Designing a nanobody against a VapC toxin

The target is a type II toxin-antitoxin system VapC family toxin from Maricaulis sp.

Target sequence: MSSCILDASVAVKWFIDDILTPQALRAGREYTCSAPSLILSEVANGLWKYARRGDVSVADCREALSKLPALTVLHSSTDLVADAIDMAVDLDHPVYDCQYLALARQQSRPILSADKRLLSLAHDRLGLETIDLADIEPEVPAP

Starting nanobody, numbered sequentially along the chain: EVQLVESGGGVVQPGGSLRLSCVASRIWSSYLYMAWYRQTPGNQRDWLATISGSGRTYYADSVKGRFTVSRDNAKNTVYLQMNSLRPEDTALYYCRDELFNYWGQGTLVTVSS

The two are predicted to dock like this:
């Protein structure tokens, strides 16, 4: 079983039907996924955007958030923020993303994301292994 | 944890129709992928159809045009409408939660003269 660090761009797709949701489902089966506990807030914010449009209920959002720890191992953000702020200063990049990058470097594991800017930063500035969600084989056949 | 219960299986003649239901124990929304599989003795479970939270559907070639998957989120239920049934469709039919990989107990469909 391979391991990775994933971000909210992937995790939201487990709960909101997206063109890349089949790839997100495959990733959950093929990887032991980890993330900073910050991911809970970021997924909540992503779900909130759908809830305010009426696309999902508050009850569905709560259910999704309650299930997220079963899909990814959560690492305390309090253990990451010192490395994250150092990295944010060095990269001139917001500290939130740097928590994911710091965890990936600390664990020597690839970062899995649907966010091409984060993947480029991880690869080009930090030399980390990266996995683009779009490149993962989907769990279900395309129509 | 989610509990899945299939029903609607039975004995039917070739060319007949059946509608299977899968009821989940908790209300869940448009964010879950649900699938139907079938299994004959001594074989792997074969994927048949998947329905997304928003209602997008996917079918195995072996059942395309004969089977239709649908969902009613208010009833927390997924359906499999099976038409033009053939003896080779005889199997134990399961629904599956693709996100958490939960399976139901199965419902038996027998197609025979």
């Amino acid at each position: 079983m391979s391991s990775c660090i994933l971000d909210a761009s992937v995790a939201v797709k487990w709960f909101i039907d997206d063109i890349l949701t089949p790839q997100a489902l495959r990733a959950g089966r093929e990887y032991t996924c980890s993330a900073p506990s910050l991911i809970l807030s970021e997924v909540a914010n992503g779900l909130w955007k759908y809830a305010r449009r009426g696309d999902v209920s508050v009850a569905d959002c709560r259910e999704a958030l309650s299930k997220l720890p079963a899909l990814t191992v959560l690492h305390s953000s309090t253990d990451l923020v010192a490395d994250a702020i150092d990295m944010a200063v060095d990269l001139d990049h917001p500290v939130y993303d740097c928590q994911y990058l710091a965890l990936a470097r600390q664990q020597s594991r690839p970062i899995l994301s649907a966010d091409k800017r984060l993947l480029s930063l991880a690869h080009d500035r930090l030399g980390l292994e990266t996995i683009d969600l779009a490149d993962i084989e989907p769990e279900v056949p395309a129509p | 944890e989610v509990q899945l219960v299939e029903s609607g299986g039975g004995v039917v003649q070739p060319g007949g129709s059946l509608r299977l239901s899968c009821v989940a124990s908790r209300i869940w929304s448009s964010y879950l992928y649900m699938a139907w599989y079938r299994q004959t003795p001594g074989n792997q479970r074969d994927w048949l159809a998947t329905i997304s939270g928003s209602g997008r559907t996917y079918y195995a070639d072996s059942v395309k045009g004969r089977f239709t998957v649908s969902r009613d989120n208010a009833k927390n239920t997924v359906y499999l409408q099976m038409n033009s049934l053939r003896p080779e469709d005889t199997a134990l039919y399961y629904c599956r939660d693709e996100l958490f990989n939960y399976w139901g107990q199965g419902t038996l469909v027998t197609v025979s003269s």

All structures and binding effects here are model predictions, so experiments could show something different.

The first variant makes the substitution Y33D in the binder's CDR1. The tyrosine hydrogen-bonds to target D17 and rests against D17, T21 and L25. Predicted engagement with the target fades sharply, and the variant has no reliable pose. Aspartate probably fails to cover this surface while putting a negative charge beside D17. The starting sequence remains the working design.

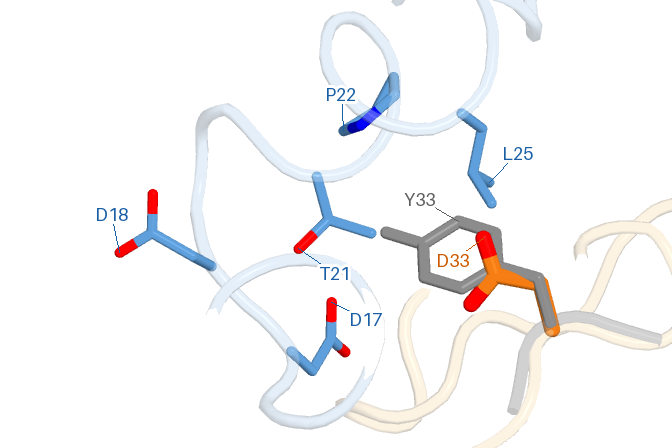
Y33D laid onto the earlier pose, with the old side chain gray, the new one orange and target residues, including D17, T21 and L25, blue. Dashes in these pictures mark polar contacts in a single prediction; the text counts only contacts that most of the models share.

Next, G53N in CDR2 comes with L99F and F100Y in CDR3. G53 grazes target D17, L99 nestles among target W14, F15, L25 and L71, and F100 lies against target K67 and L71. After these substitutions, predicted affinity is much lower. The model cannot place the binder confidently. All three side chains grow, so crowding is plausible, but no one substitution can be blamed.

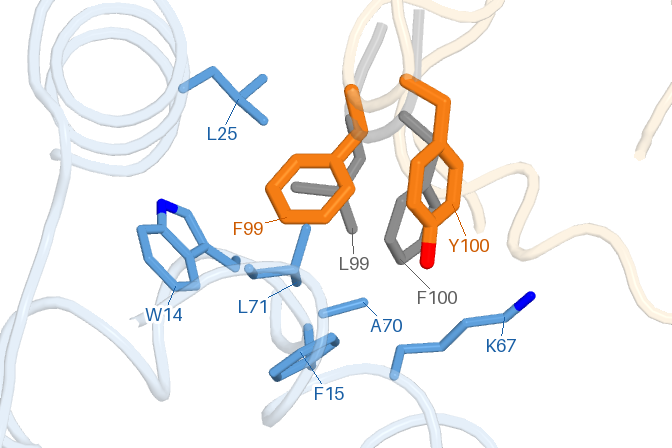
L99F and F100Y near target W14, F15, L25, K67 and L71.

Y33W replaces the tyrosine that touches target D17, T21 and L25 with tryptophan. This variant is predicted to bind far more tightly than the working design. W33 keeps those contacts, including the D17 hydrogen bond, and also reaches target P22. Elsewhere, binder Y31 gains contact with target E63, while binder R56 loses its salt bridge to D17. The larger ring probably covers more of the helix while still offering a hydrogen-bond donor. This becomes the working design.

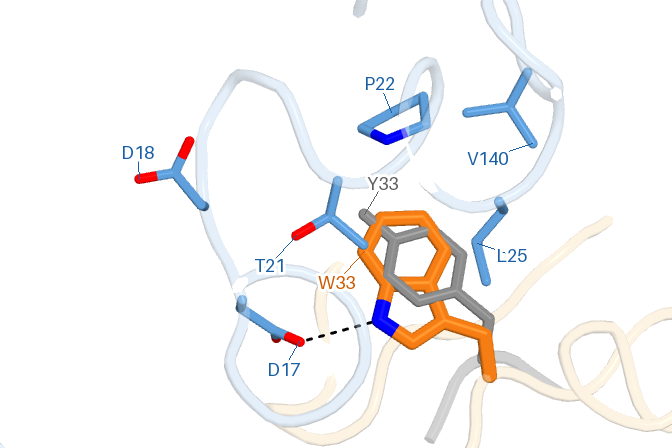
Y33W beside target D17, T21, P22 and L25.

F100I puts a branched side chain in place of the ring lying on target K67 and L71. The prediction is that it hurts binding badly. I100 only brushes L71, and binder W33 loses its hold on target D17. Isoleucine may be too short to span the patch, letting the binder shift.

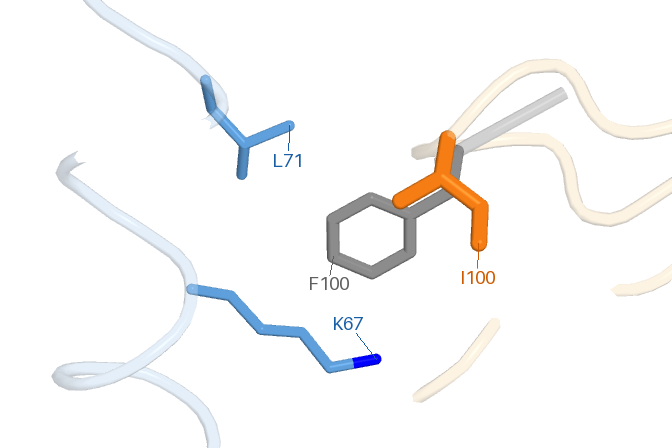
F100I with target K67 and L71.

Three CDR1 substitutions follow: S30I, Y31F and W33Y. S30 hydrogen-bonds to target D60. Y31 contacts target F15, D60, E63 and A64, with a hydrogen bond to E63, and W33 covers target D17, T21, P22 and L25. Together they give a severely compromised predicted affinity. The bonds to D60 and E63 disappear, F31 sits against target F15, V56 and D60, and Y33 misses P22, though binder R56 regains its salt bridge. Giving up the tryptophan likely accounts for some of the loss, but the other effects cannot be separated.

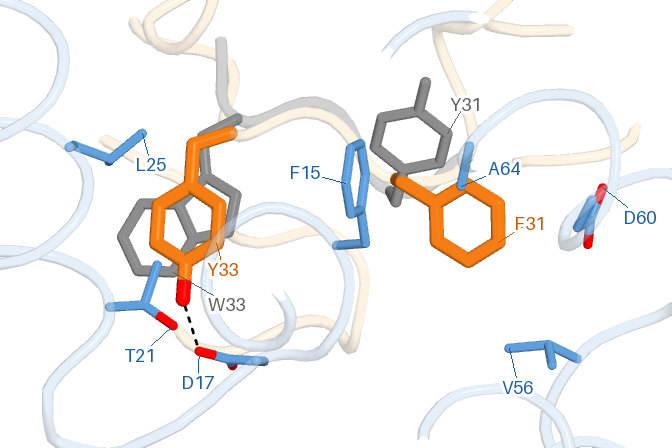
Y31F and W33Y among target F15, D17, T21, L25 and D60.

G53H adds a ring to the binder where glycine only skims target D17. It is predicted to make binding far worse. Histidine makes no more contact than glycine did, and binder W33 loses its bond and packing with D17. A bulky side chain here may disturb how the loops sit around that aspartate.

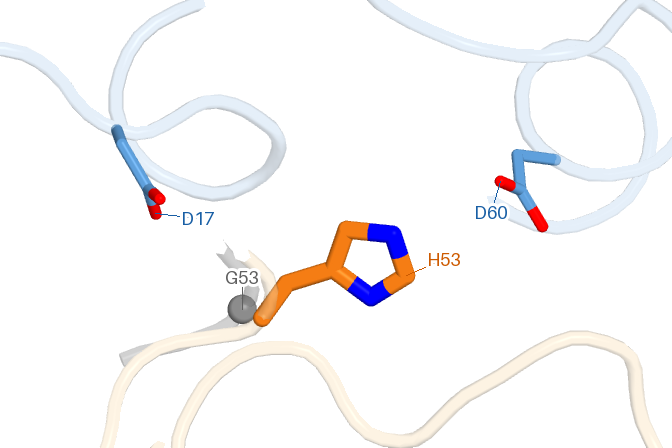
G53H near target D17 and D60.

Another variant combines S54N, Y58I and F100Q. In CDR2, S54 hydrogen-bonds to target D17 through both backbone and side chain, and Y58 lies on target V140 and P143. F100 covers target K67 and L71. Engagement is expected to fall steeply, and no dependable pose emerges. Removing two aromatic rings while altering a D17 partner probably weakens several separate patches at once.

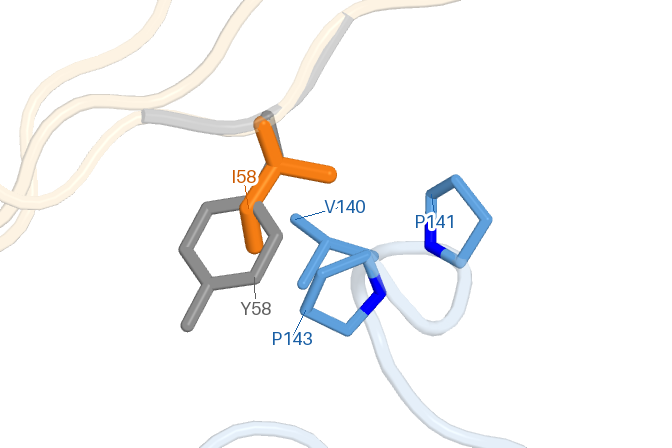
Y58I laid onto the earlier pose, beside target V140, P141 and P143.

Y31N, S52A and E98N change one residue in each CDR. Y31 spans target F15, D60, E63 and A64, and S52 hydrogen-bonds to target D17. E98 forms a salt bridge with target R29 but sits near the like-charged target E139. With these substitutions, modelled affinity is much lower. All three new residues barely reach the target. The D17 bond, the salt bridge and the ring's packing go together, so their individual worth is unclear.

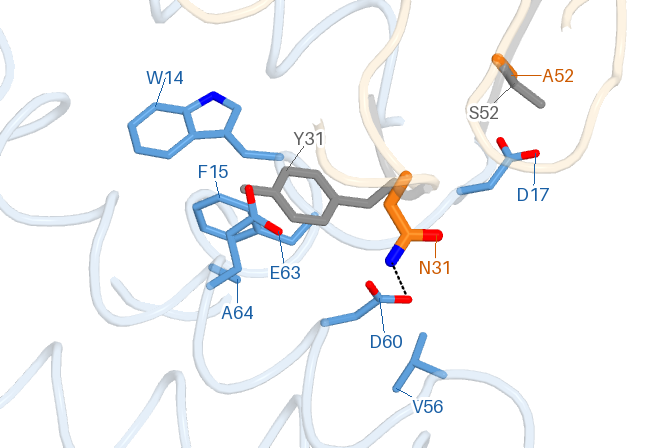
Y31N and S52A with target F15, D17, D60, E63 and A64.

S52T adds a methyl group to the binder serine that hydrogen-bonds to target D17. Taken alone, it is predicted to bind less tightly than the working design. Threonine keeps the bond, but binder W33 no longer packs against D17. The methyl may be enough to nudge a closely fitted group of residues.

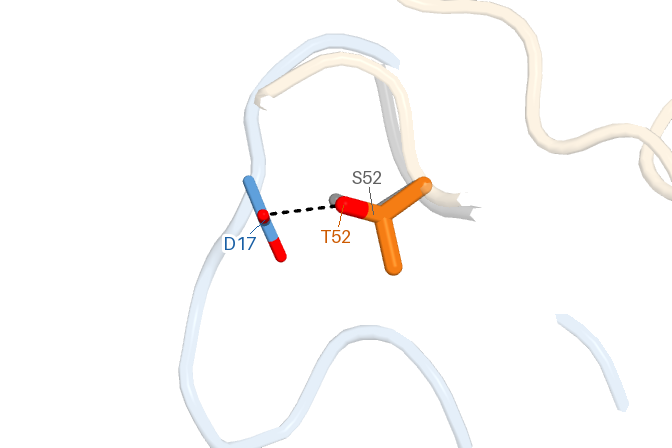
S52T beside target D17.

L99M swaps the binder leucine among target W14, F15, L25 and L71 for another hydrophobic residue. In the prediction, binding suffers heavily. Methionine keeps the other partners but misses L25, and binder W33 again loses its packing on target D17. Shape seems to matter here, with leucine's fork filling the site better than a flexible, unbranched chain.

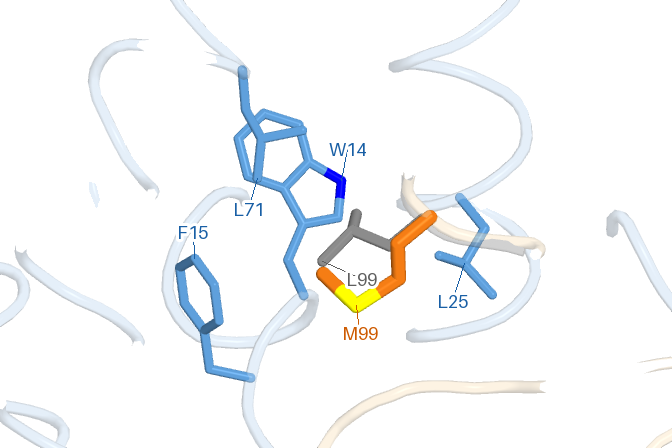
L99M among target W14, F15, L25 and L71.

Y31E, R56K and L99T come next. Y31 lies against target F15, D60, E63 and A64, binder R56 has no lasting contact, and L99 fills the hydrophobic site by target W14. Introduced together, they greatly reduce predicted affinity and leave the pose uncertain. Glutamate would face the acidic D60 and E63, and threonine is small and polar for the leucine's site. Either could contribute.

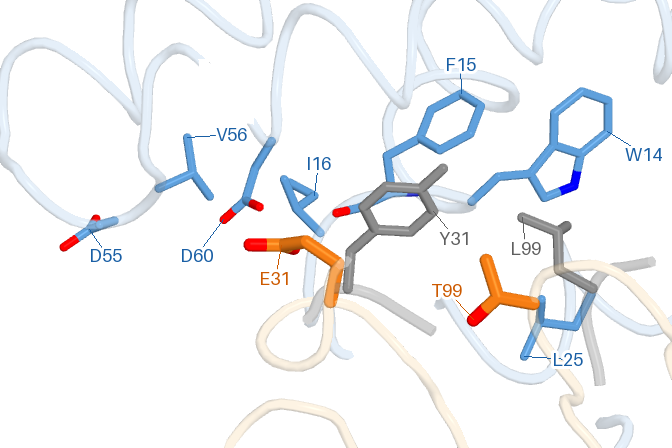
Y31E and L99T near target W14, F15, L25 and D60.

S52T returns with G53A and Y59F, all in CDR2. S52 bonds to target D17, G53 grazes it, and Y59 lightly touches target P141. The combination is predicted to bind much worse. T52 still bonds to D17 and now packs against it, A53 barely touches it, and F59 has no stable contact. Binder S54 loses packing on D17, while binder N101 gains some on target R29. S52T is unfavorable alone, but these modest shifts do not explain the size of the drop.

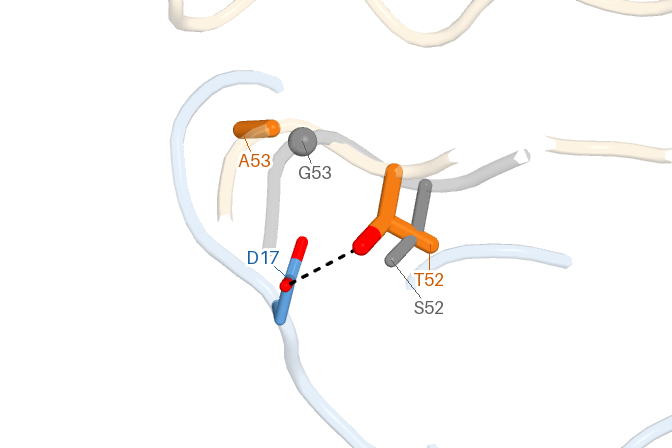
S52T and G53A beside target D17.

F100L tries leucine in place of the binder ring on target K67 and L71. Modelled engagement fades. Leucine keeps both contacts, and binder R26 gains a salt bridge to target E63, though it also nears the like-charged K67. Binder W33 loses its bond and packing with target D17. Leucine's reach may explain why it costs less than isoleucine, but the flat ring seems to seat the binder better than either.

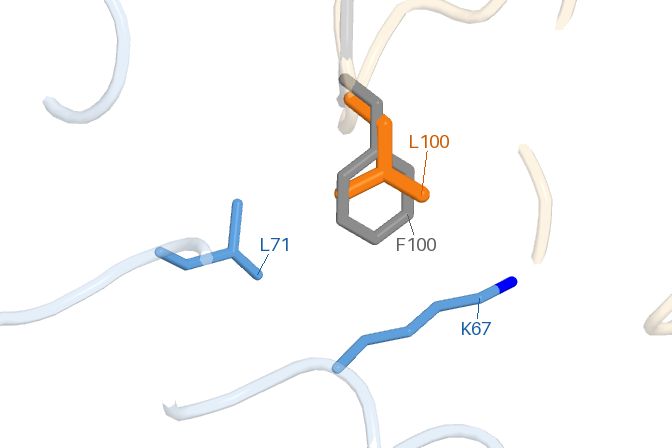
F100L with target K67 and L71.

Y31R places a positive charge where the binder's tyrosine meets target F15, D60, E63 and A64. Computed affinity is about the same. Arginine hydrogen-bonds to the backbone of F15 and lies against D60, while binder N101 picks up contact with target R29. No salt bridge forms at position 31, and the new contacts may simply offset the lost ones. The working design still carries only Y33W.

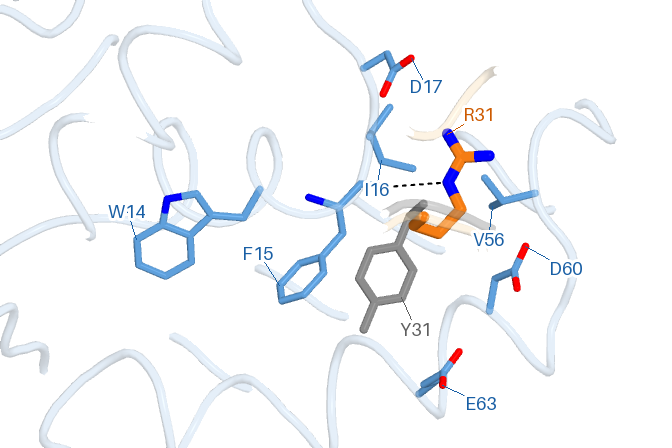
Y31R among target F15, D60 and E63.

Y31F is tried again, this time with S54R and E98L. Y31 packs around target F15 and hydrogen-bonds to target E63, S54 bonds to target D17, and E98 pairs with target R29 while sitting close to target E139. This variant is expected to bind far more tightly than the working design.

F31 lies against target F15, E63, A64 and K67. R54 keeps the backbone bond and packing with D17 but loses the side-chain bond. L98 gives up the salt bridge and instead contacts target L25 and V140. Binder R96 gains contact with E139 and binder N101 with R29, while binder Y58 leaves V140. Trading a charge near E139 for hydrophobic packing is a plausible benefit, but no substitution is isolated, and Y31F also appears in an earlier variant predicted to be much weaker. All three enter the working design.

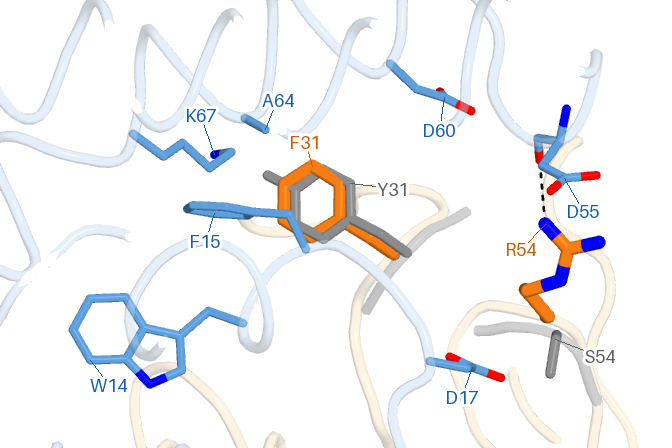
Y31F and S54R near target F15, D17, A64 and K67.

S52R replaces the binder serine bonded to target D17 with arginine. Despite the complementary charge, it is predicted to hurt binding badly. R52 rests against D17 without a hydrogen bond, and binder W33 and G53 lose their bonds to it too. Binder F31 also leaves target E63. New contacts from binder R54 to the backbone of target G54, and from binder L99 to target F15, do not compensate. As with threonine, extra bulk probably disrupts the fit around D17.

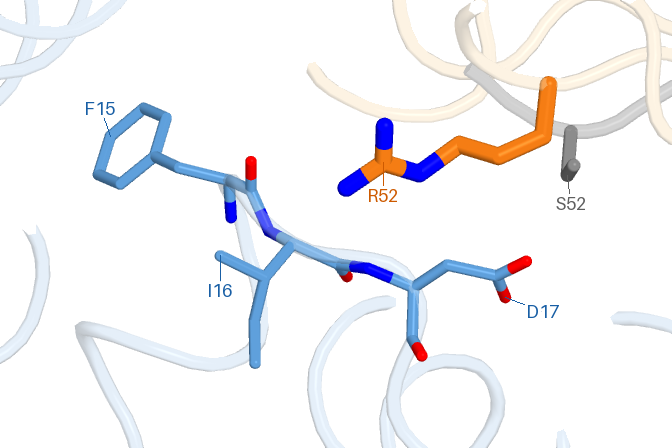
S52R with target F15, I16 and D17.

The best design overall carries Y31F, Y33W, S54R and E98L. It has a confidently modelled interface and is predicted to bind far better than the start.

Final sequence: EVQLVESGGGVVQPGGSLRLSCVASRIWSSFLWMAWYRQTPGNQRDWLATISGRGRTYYADSVKGRFTVSRDNAKNTVYLQMNSLRPEDTALYYCRDLLFNYWGQGTLVTVSS

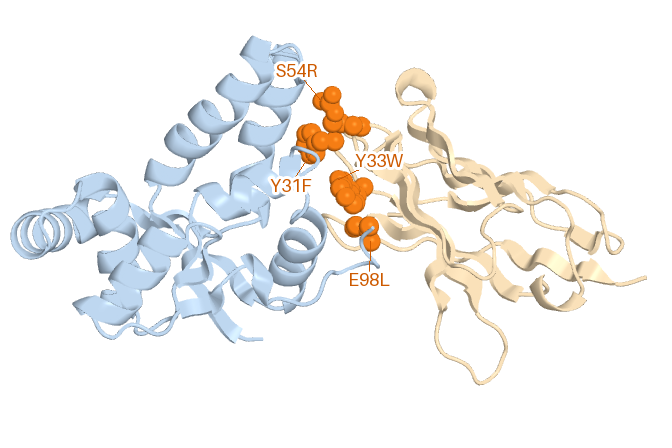
The final complex, with the target pale blue, the binder pale orange and the side chains that differ from the start as orange spheres.

The predictions favor a binder that surrounds target D17 with hydrogen bonds, from tryptophan at 33, serine at 52 and the backbone of 53 and 54. The tryptophan also covers target T21, P22 and L25, and is the only substitution that improves predicted binding on its own. Small residues suit the neighboring CDR2 positions, with serine preferred at 52 and glycine at 53.

In CDR3, the predictions favor leucine at 99 against target W14, L25 and L71, and phenylalanine at 100 across target K67 and L71. Phenylalanine at 31, arginine at 54 and leucine at 98 are supported as a set. Binder W47, T50 and Y58 cover the target's tail from V140 to P143, though none is tested alone.

The changes to avoid are an acidic residue at 33, added bulk at 52 or 53, and reshaped side chains at 99 or 100, even hydrophobic ones. On this acidic stretch of the target, close fit appears to count for more than an added positive charge.